Scientist: An isoleucine set between lysines marks this site on a RelE/ParE family toxin, from a type II toxin-antitoxin system of Alphaproteobacteria.

The target sequence is: MKDVEFHNWAIEYGITDSMLCVAAKEIEDGLVDARLGGFLLKKRVAAPGRGKSGSYRTIVGYRQADRLIFVHGFAKNEADNINKSEKKALRKLCDIYMGADDKKLVEMISKNTILEIKCNEPDTEERS

The starting minibinder is: QPSNFPFNFDGVPDKDVEDLAIKLIHEYLLLWRISRNGGEIKEKFERLEAMIDVLLERIRKRQ

Computed backbone of the complex, before any changes:
Amino acid sequence: MKDVEFHNWAIEYGITDSMLCVAAKEIEDGLVDARLGGFLLKKRVAAPGRGKSGSYRTIVGYRQADRLIFVHGFAKNEADNINKSEKKALRKLCDIYMGADDKKLVEMISKNTILEIKCNEPDTEERS
Amino acid sequence: QPSNFPFNFDGVPDKDVEDLAIKLIHEYLLLWRISRNGGEIKEKFERLEAMIDVLLERIRKRQ
């Protein structure tokens, strides 16, 4: 899944659901770039055909075997350095998403607060 | 007794509290992005932080 503001960022930088699905599978396999405490992880998302130097850096909320939600992305020319206040805010955001019961989560999806990531589909420039 | 600090969300239905908290967190994060280019809006950061924490406490008490 992806937070709506992350989705808007991803659209701007041409990051597809296919790219996010690869990163999500790697996270589920324990391949992360850093653990930030709580549910927060740093994860690089590789652009097709670019290798690691062309990857985008993201922050992901992950609760093992349950929920994975992309919540923040860094512009290609930005440092991936967030301050303590930003990290706390992202932690609070993930606490809301991970604390939601299934009914509330479905409601959030229906309101486009969070969006489902469509895996196993052809790569497209825009699907949502 | 100071039970009525500046943020009163009693008019917000319980079903909408998460949505409002998420929206305020998004505004807070956007404000940090803007302020990296010479931000001057420390007061806005403090207000948003306080509003977010009030809503999170309300969510926590439900759970």

How do they meet?

Colleague: Every structure and outcome here is computed, with no measured affinity behind it. On the binder's first helix, Glu18 and Ile22 lie against that isoleucine, target Ile96, while Ile25, Tyr28, Leu29 and Trp32 follow the target from Leu93 to Asn83. The second helix brings Asp53 and Leu56 to target Lys92. Replacements are always in the binder, and any residue numbered above 63 is the target's.

Scientist: What happens with D19L, I52N and L56K?

Colleague: The design is predicted to bind more weakly, so the start remains the baseline. Leu19 loses the salt bridge to target Lys111, and Lys56 gives up leucine's packing against Lys92 and Ile96. Position 52 had little contact to lose. Either of the first two losses could outweigh a new hydrogen bond from binder Arg33 to the Gly73 backbone.

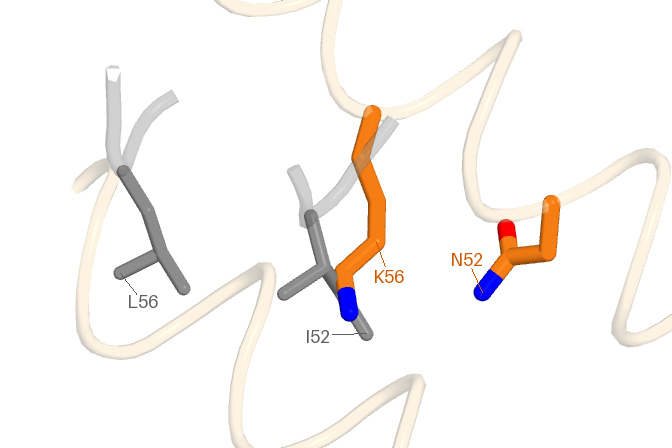
L56K and I52N are shown with the old binder laid onto the new pose, old side chains gray and new ones orange; target residues, blue in close-ups, are too distant to appear. Only one of the repeated predictions is pictured each time, with dashes for its possible hydrogen bonds; some don't hold up in repeat predictions, and the text doesn't count them.

Scientist: And K44R, L56V and R62M?

Colleague: Predicted binding is essentially unchanged, and the baseline stays. The smaller Val56 still meets target Lys92 but leaves Ile96, which binder Ile59 now covers, perhaps in compensation. Positions 44 and 62 make no lasting contact.

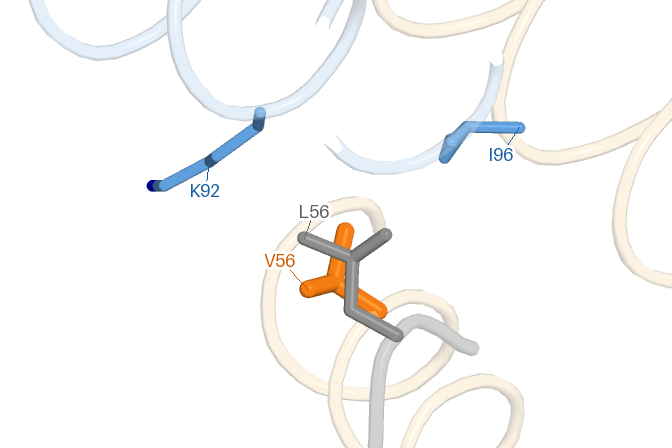
L56V is shown with target Lys92 and Ile96.

Scientist: How about I22L, I25E and I59L?

Colleague: That design ranks lower and is set aside. Leu22 keeps target Leu93, Ile96 and Tyr97 but loses Thr113. Glu25 loses Lys92 and puts a carboxylate against nonpolar Ala89 and Leu93, probably a costly place for a charge to shed water. Position 59 only grazes Ile96 either way.

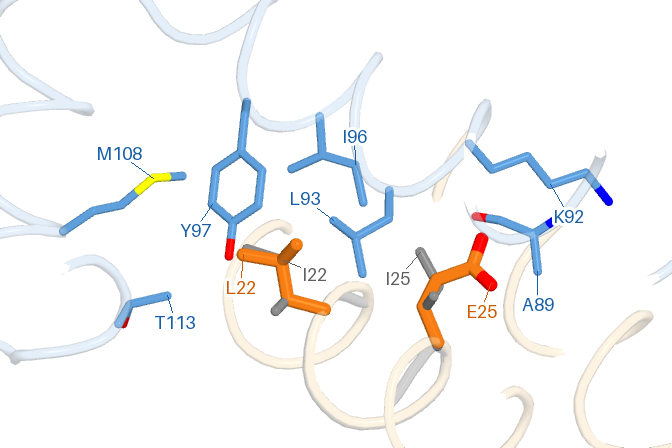
I22L and I25E are shown with target Ala89, Lys92, Leu93, Ile96, Tyr97 and Thr113.

Scientist: What do L29F, I52V and D53S give?

Colleague: Predicted affinity is lower, so none is kept. Phe29 adds contact with target His72, and Val52 settles against Lys92. But Ser53 cannot form a salt bridge with Lys92, which pairs with binder Glu49 instead, and binder Arg36 loses its bridge to Glu86. The extra packing apparently fails to repay this rearrangement.

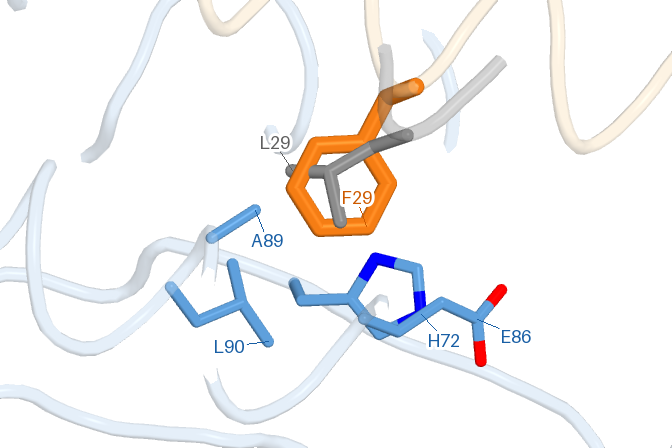
L29F is shown with target His72, Glu86, Ala89 and Leu90.

Scientist: What about K15S, I41F and K61R?

Colleague: This design comes out ahead in the prediction and becomes the baseline. Position 15 keeps its backbone hydrogen bond to target Lys104, while 41 and 61 hold no steady contact before or after. The contacts don't explain the gain, though removing a positive charge near Lys104 might help.

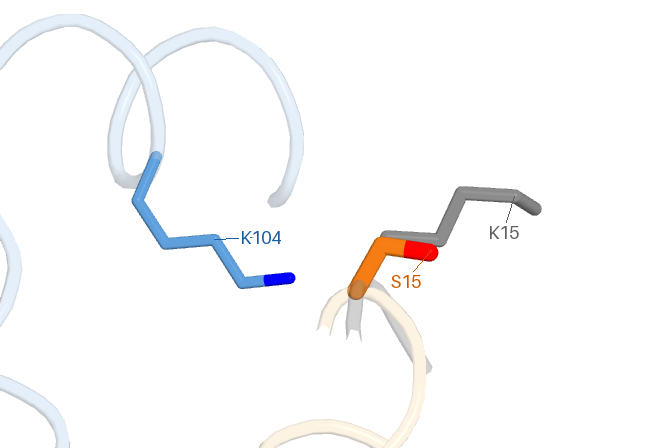
K15S is shown with target Lys104.

Scientist: From there, what do E18D, I25V and Y28W do?

Colleague: Predicted binding is weaker, and the baseline holds. Asp18 keeps the salt bridge to target Lys104 but no longer reaches Ile96 or Met108, and Val25 loses Lys92. Trp28 gains a hydrogen bond to Ser85 and contact with Lys88 and Lys92. The two shortened side chains may cost more than the larger ring supplies.

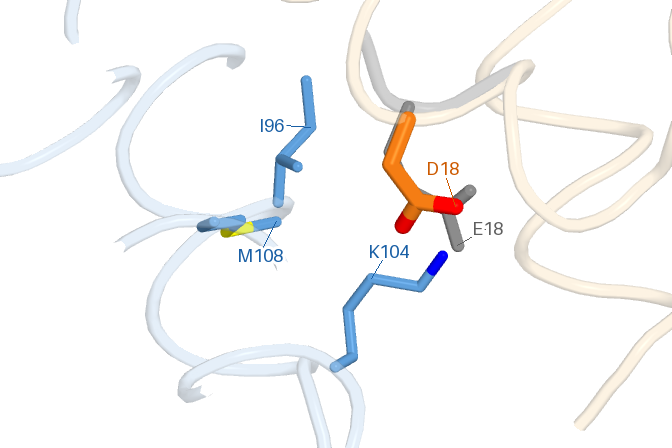
E18D is shown with target Ile96, Lys104 and Met108.

Scientist: And Y28W with A21Q and R36L?

Colleague: It comes out behind in the prediction and is dropped. Trp28 again spreads onto target Lys88 and Lys92, and Gln21 rests on Ile96, but binder Leu56 loses both Lys92 and Ile96. The bulkier residues may disturb how the second helix sits. Arg36 has no stable contact in this baseline, and Leu36 makes none.

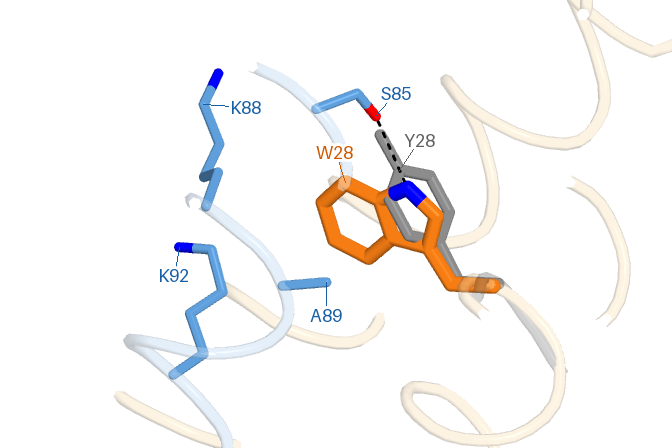
Y28W is shown with target Ser85, Lys88, Ala89 and Lys92.

Scientist: How do V17L, W32R and R36K fare?

Colleague: The design ranks about level, leaving the baseline in place. Arg32 loses tryptophan's contact with target Asn83, but still lies along Ser85 and Glu86 and hydrogen bonds to Ser85. This polar edge seems able to accommodate a long hydrogen bond donor. Positions 17 and 36 remain unengaged.

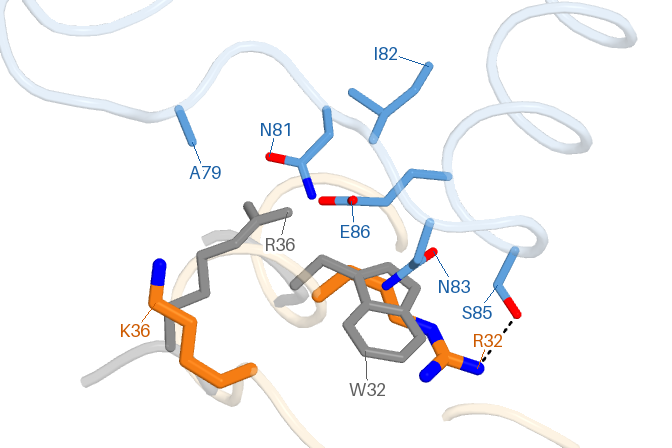
W32R and R36K are shown with target residues including Asn83, Ser85 and Glu86.

Scientist: What of D16E, E18K and D53E?

Colleague: Predicted affinity hardly moves, and these are not carried forward. Lys18 loses the salt bridge and target Met108 but still lies against Ile96 and Lys104. Binder Asp19 takes over the Lys104 bridge and Ile22 picks up Met108, which may cushion the charge reversal. Glu53 preserves the Lys92 bridge, and Glu16 has no regular partner.

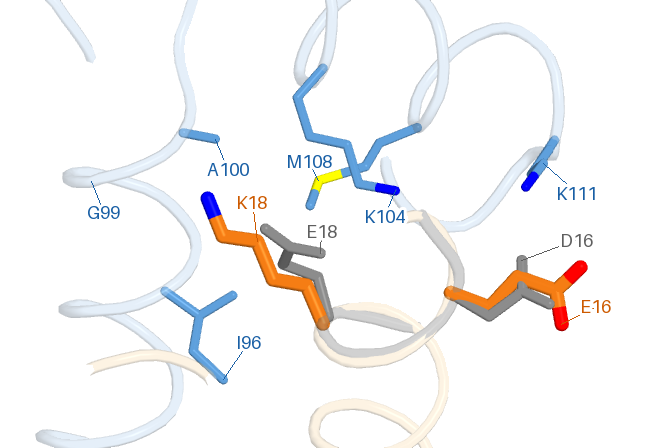
E18K and D16E are shown with target Ile96, Lys104, Met108 and Lys111.

Scientist: Suppose the replacements are Y28F, L29V and D53K.

Colleague: The design is predicted to bind more weakly and is discarded. Phe28 keeps tyrosine's packing, while Val29 trades target Glu86 and Ala89 for His72. Lys53 forfeits the salt bridge to Lys92, whose charge it now shares. That makes 29 and 53 the likelier causes.

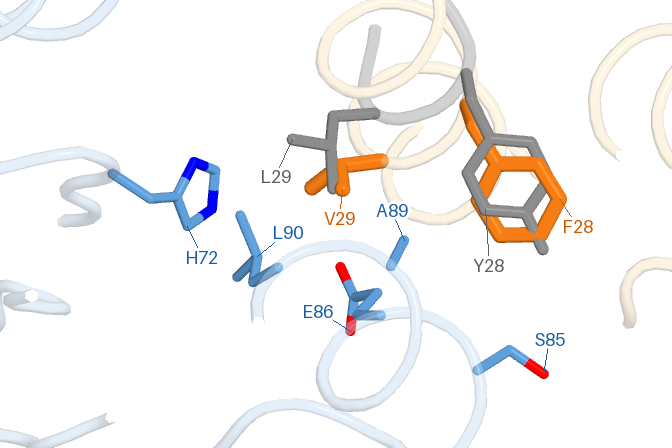
L29V and Y28F are shown with target His72, Ser85, Glu86, Ala89 and Leu90.

Scientist: And L29M, W32F and I52V?

Colleague: This ranks lower, so the baseline stands. Met29 gains target His72 but loses Ala89, and binder Tyr28 slips off Ser85. Phe32 keeps tryptophan's partners, and position 52 still only brushes Lys92. A flexible methionine or a smaller ring may fit less snugly, but the contacts don't settle it.

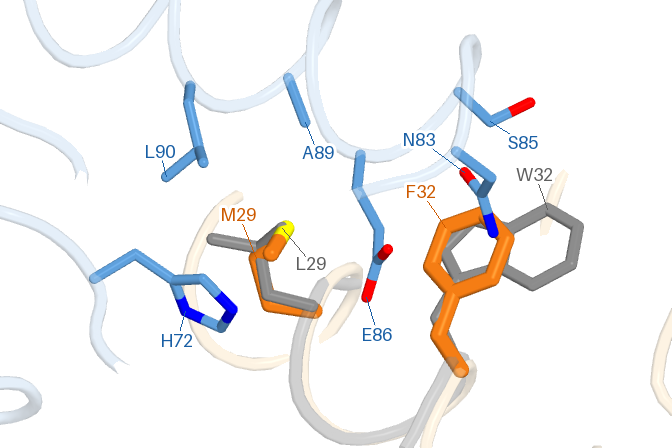
L29M and W32F are shown with target His72, Asn83, Ser85, Glu86, Ala89 and Leu90.

Scientist: What follows from R33K, R36E and E49R?

Colleague: Predicted binding stays much the same, as does the baseline. Lys33 gives up only glancing contacts with target Trp9 and Gly73, position 36 stays unpaired, and position 49 shifts a faint contact from Ser85 to Lys92. The charge reversals are probably tolerated because these residues are so loosely engaged here.

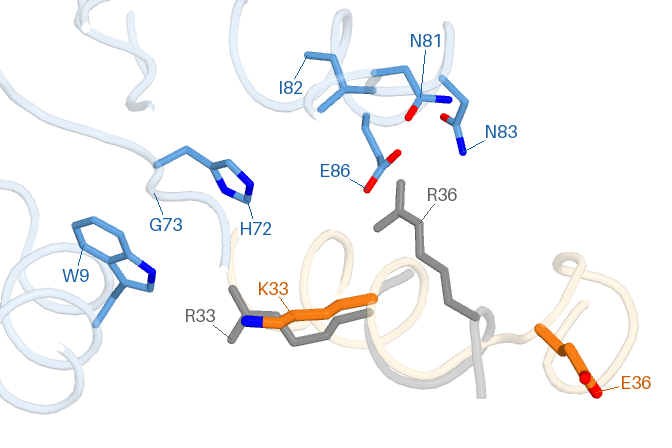
R33K and R36E are shown with target Trp9, His72, Gly73, Asn83 and Glu86.

Scientist: How about K23S, R47M and L56V?

Colleague: This design is predicted to bind more tightly and is the new baseline. Val56 keeps target Lys92 and cedes Ile96 to binder Ile59. Binder Arg33 bonds to the Gly73 backbone, while Leu29 loses Ala89. L56V came with the same gained contacts earlier without a better rank, so the benefit may involve the other replacements, although neither 23 nor 47 steadily meets the target.

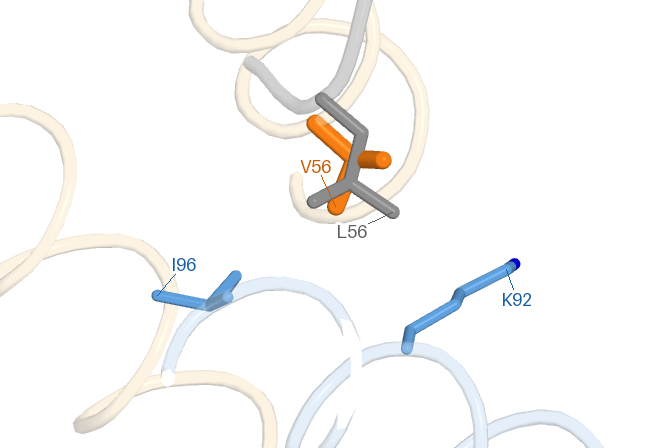
L56V is shown beside target Lys92 and Ile96.

Scientist: On that baseline, what about L29R, R36D and E49T?

Colleague: Predicted binding is far weaker, and none is kept. Arg29 finds a salt bridge to target Asp3 and a hydrogen bond to the Val71 backbone, but brings a charge beside nonpolar Leu90. Asp36 loses the Glu86 bridge that Arg36 makes in this baseline. Binder His26, Arg33 and Val56 also lose contacts, suggesting a disturbance across the interface.

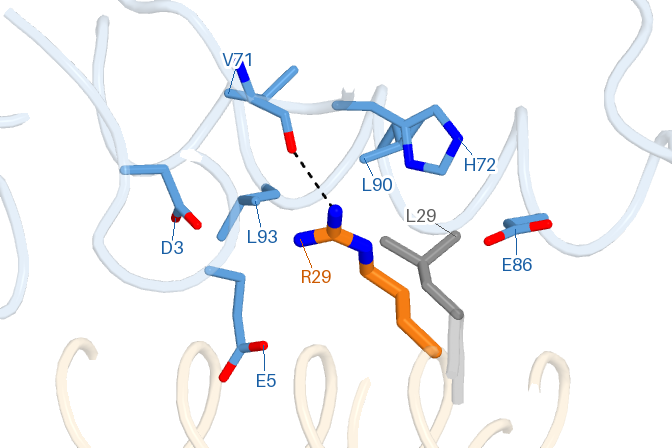
L29R is shown with target Asp3, Val71, His72, Glu86 and Leu90.

Scientist: What do E18S, D19V and E49K do?

Colleague: The design comes out behind in the prediction and is left aside. Ser18 only skims target Ile96, Lys104 and Met108, losing both packing and a salt bridge, and Val19 loses the bridge to Lys111. Position 49 was marginal already, so the first two are the more plausible causes.

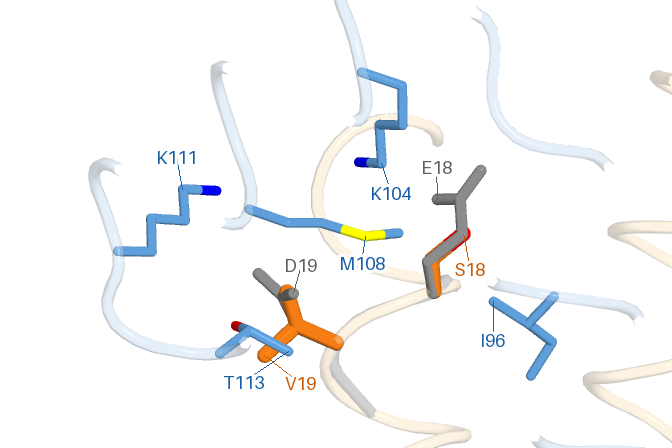
E18S and D19V are shown with target Ile96, Lys104, Met108, Lys111 and Thr113.

Scientist: And E18S with E49Q and D53S?

Colleague: Predicted affinity is lower, and the baseline remains. Ser18 again loses its hold, Ser53 drops the bridge to target Lys92, and Gln49 has no partner. Binder Asp19 pairs with Lys104 but comes close to the like-charged Glu107, which may limit the compensation.

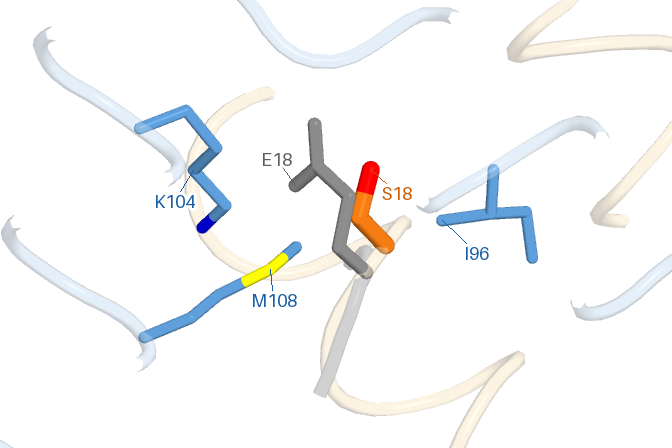
E18S is shown with target Ile96, Lys104 and Met108.

Scientist: How does a design with D16L, E18S and I22R compare?

Colleague: It ranks lower and is not adopted. Besides the losses at 18, Leu16 removes a salt bridge that Asp16 makes to target Lys111 in this baseline. Arg22 loses Ile96 and carries a charge toward Leu93 and Tyr97, a patch that probably suits isoleucine better.

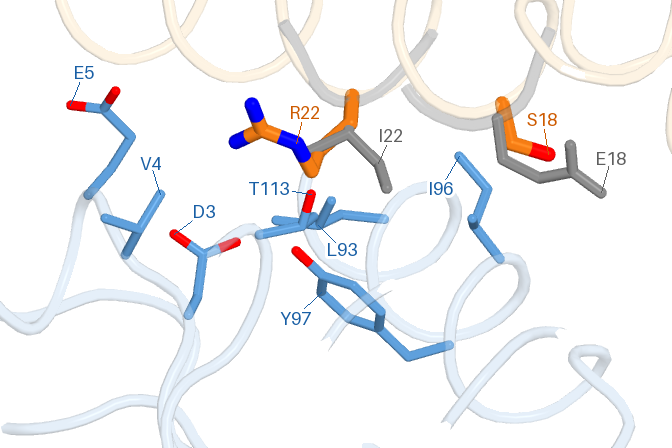
I22R and E18S are shown with target residues including Leu93, Ile96, Tyr97 and Thr113.

Scientist: What about E18Q, A21Y and I25G?

Colleague: It falls far behind in the prediction and is dropped. The complex cannot be modelled reliably, so the new contacts are unknown. Glycine removes the side chain that covered target Ala89, Lys92 and Leu93 and tends to destabilize helices. Tyr21 might crowd Ile96, and Gln18 lacks the charge that paired with Lys104.

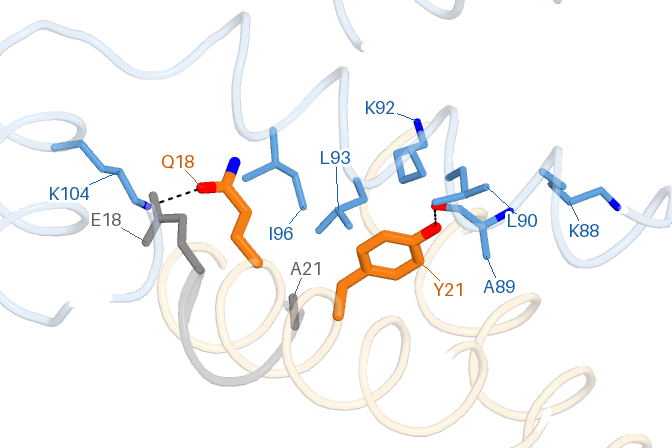
A21Y and E18Q are shown with target Ala89, Lys92, Leu93, Ile96 and Lys104.

Scientist: And E18R, R33F and Q63R?

Colleague: Predicted binding is weaker, so the baseline stays. Arg18 retains glutamate's packing but sets a positive charge beside target Lys104, and binder Ser15 loses its backbone bond there. Phe33 rests on Glu78, giving up arginine's salt bridge to it and hydrogen bonds to His72 and Gly73. Position 63 loses only a faint touch on Gly99, so the polar losses probably matter more.

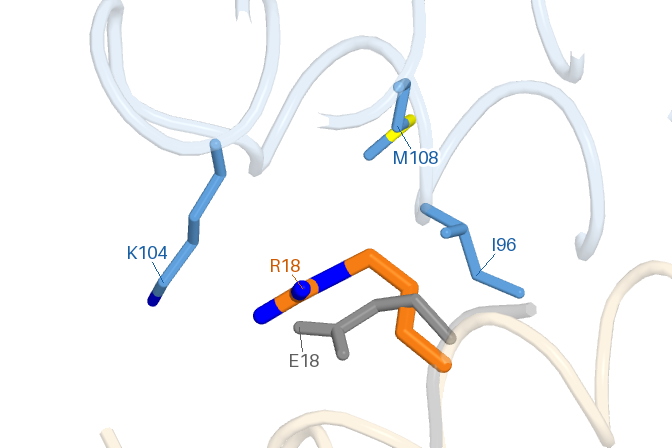
E18R is shown with target Ile96, Lys104 and Met108.

Scientist: Which design is best overall?

Colleague: The one carrying K15S, K23S, I41F, R47M, L56V and K61R. It ranks far higher than the start and has a confidently predicted interface, though no single replacement can take the credit.

Its sequence is: QPSNFPFNFDGVPDSDVEDLAISLIHEYLLLWRISRNGGEFKEKFEMLEAMIDVLVERIRRRQ

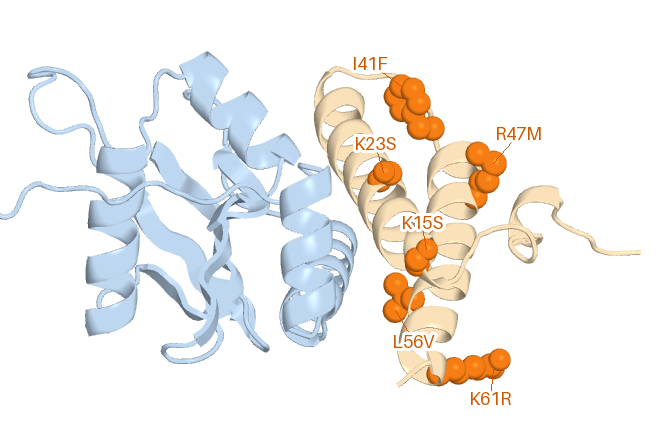
The final complex is shown with the target pale blue, the binder pale orange and side chains that differ from the start as orange spheres.

Scientist: So what does this target want from a binder?

Colleague: The predictions favor a nonpolar helical stripe of Ile22, Ile25 and Leu29 over target Ala89, Leu90, Leu93, Ile96 and Tyr97, backed by Val56 and Ile59. Binder Tyr28 and Trp32 cover the edge around Ser85, where arginine at 32 also seems tolerated. Binder His26 hydrogen bonds to target Asp3, though it is never varied.

Around that stripe, they favor acids at binder 16 and 19 for Lys111 and at 53 for Lys92, with Arg33 and Arg36 facing Glu78 and Glu86. Position 18 seems to need a side chain long enough to reach Ile96: glutamate also pairs with Lys104, while lysine is tolerated in a design where Asp19 supplies that bridge.

Designs rank lower when they put charge or glycine into the stripe, shorten 18, remove the acid at 53, or replace Leu29, and also when they carry Trp28. Because the replacements come in groups, each of these preferences is an inference.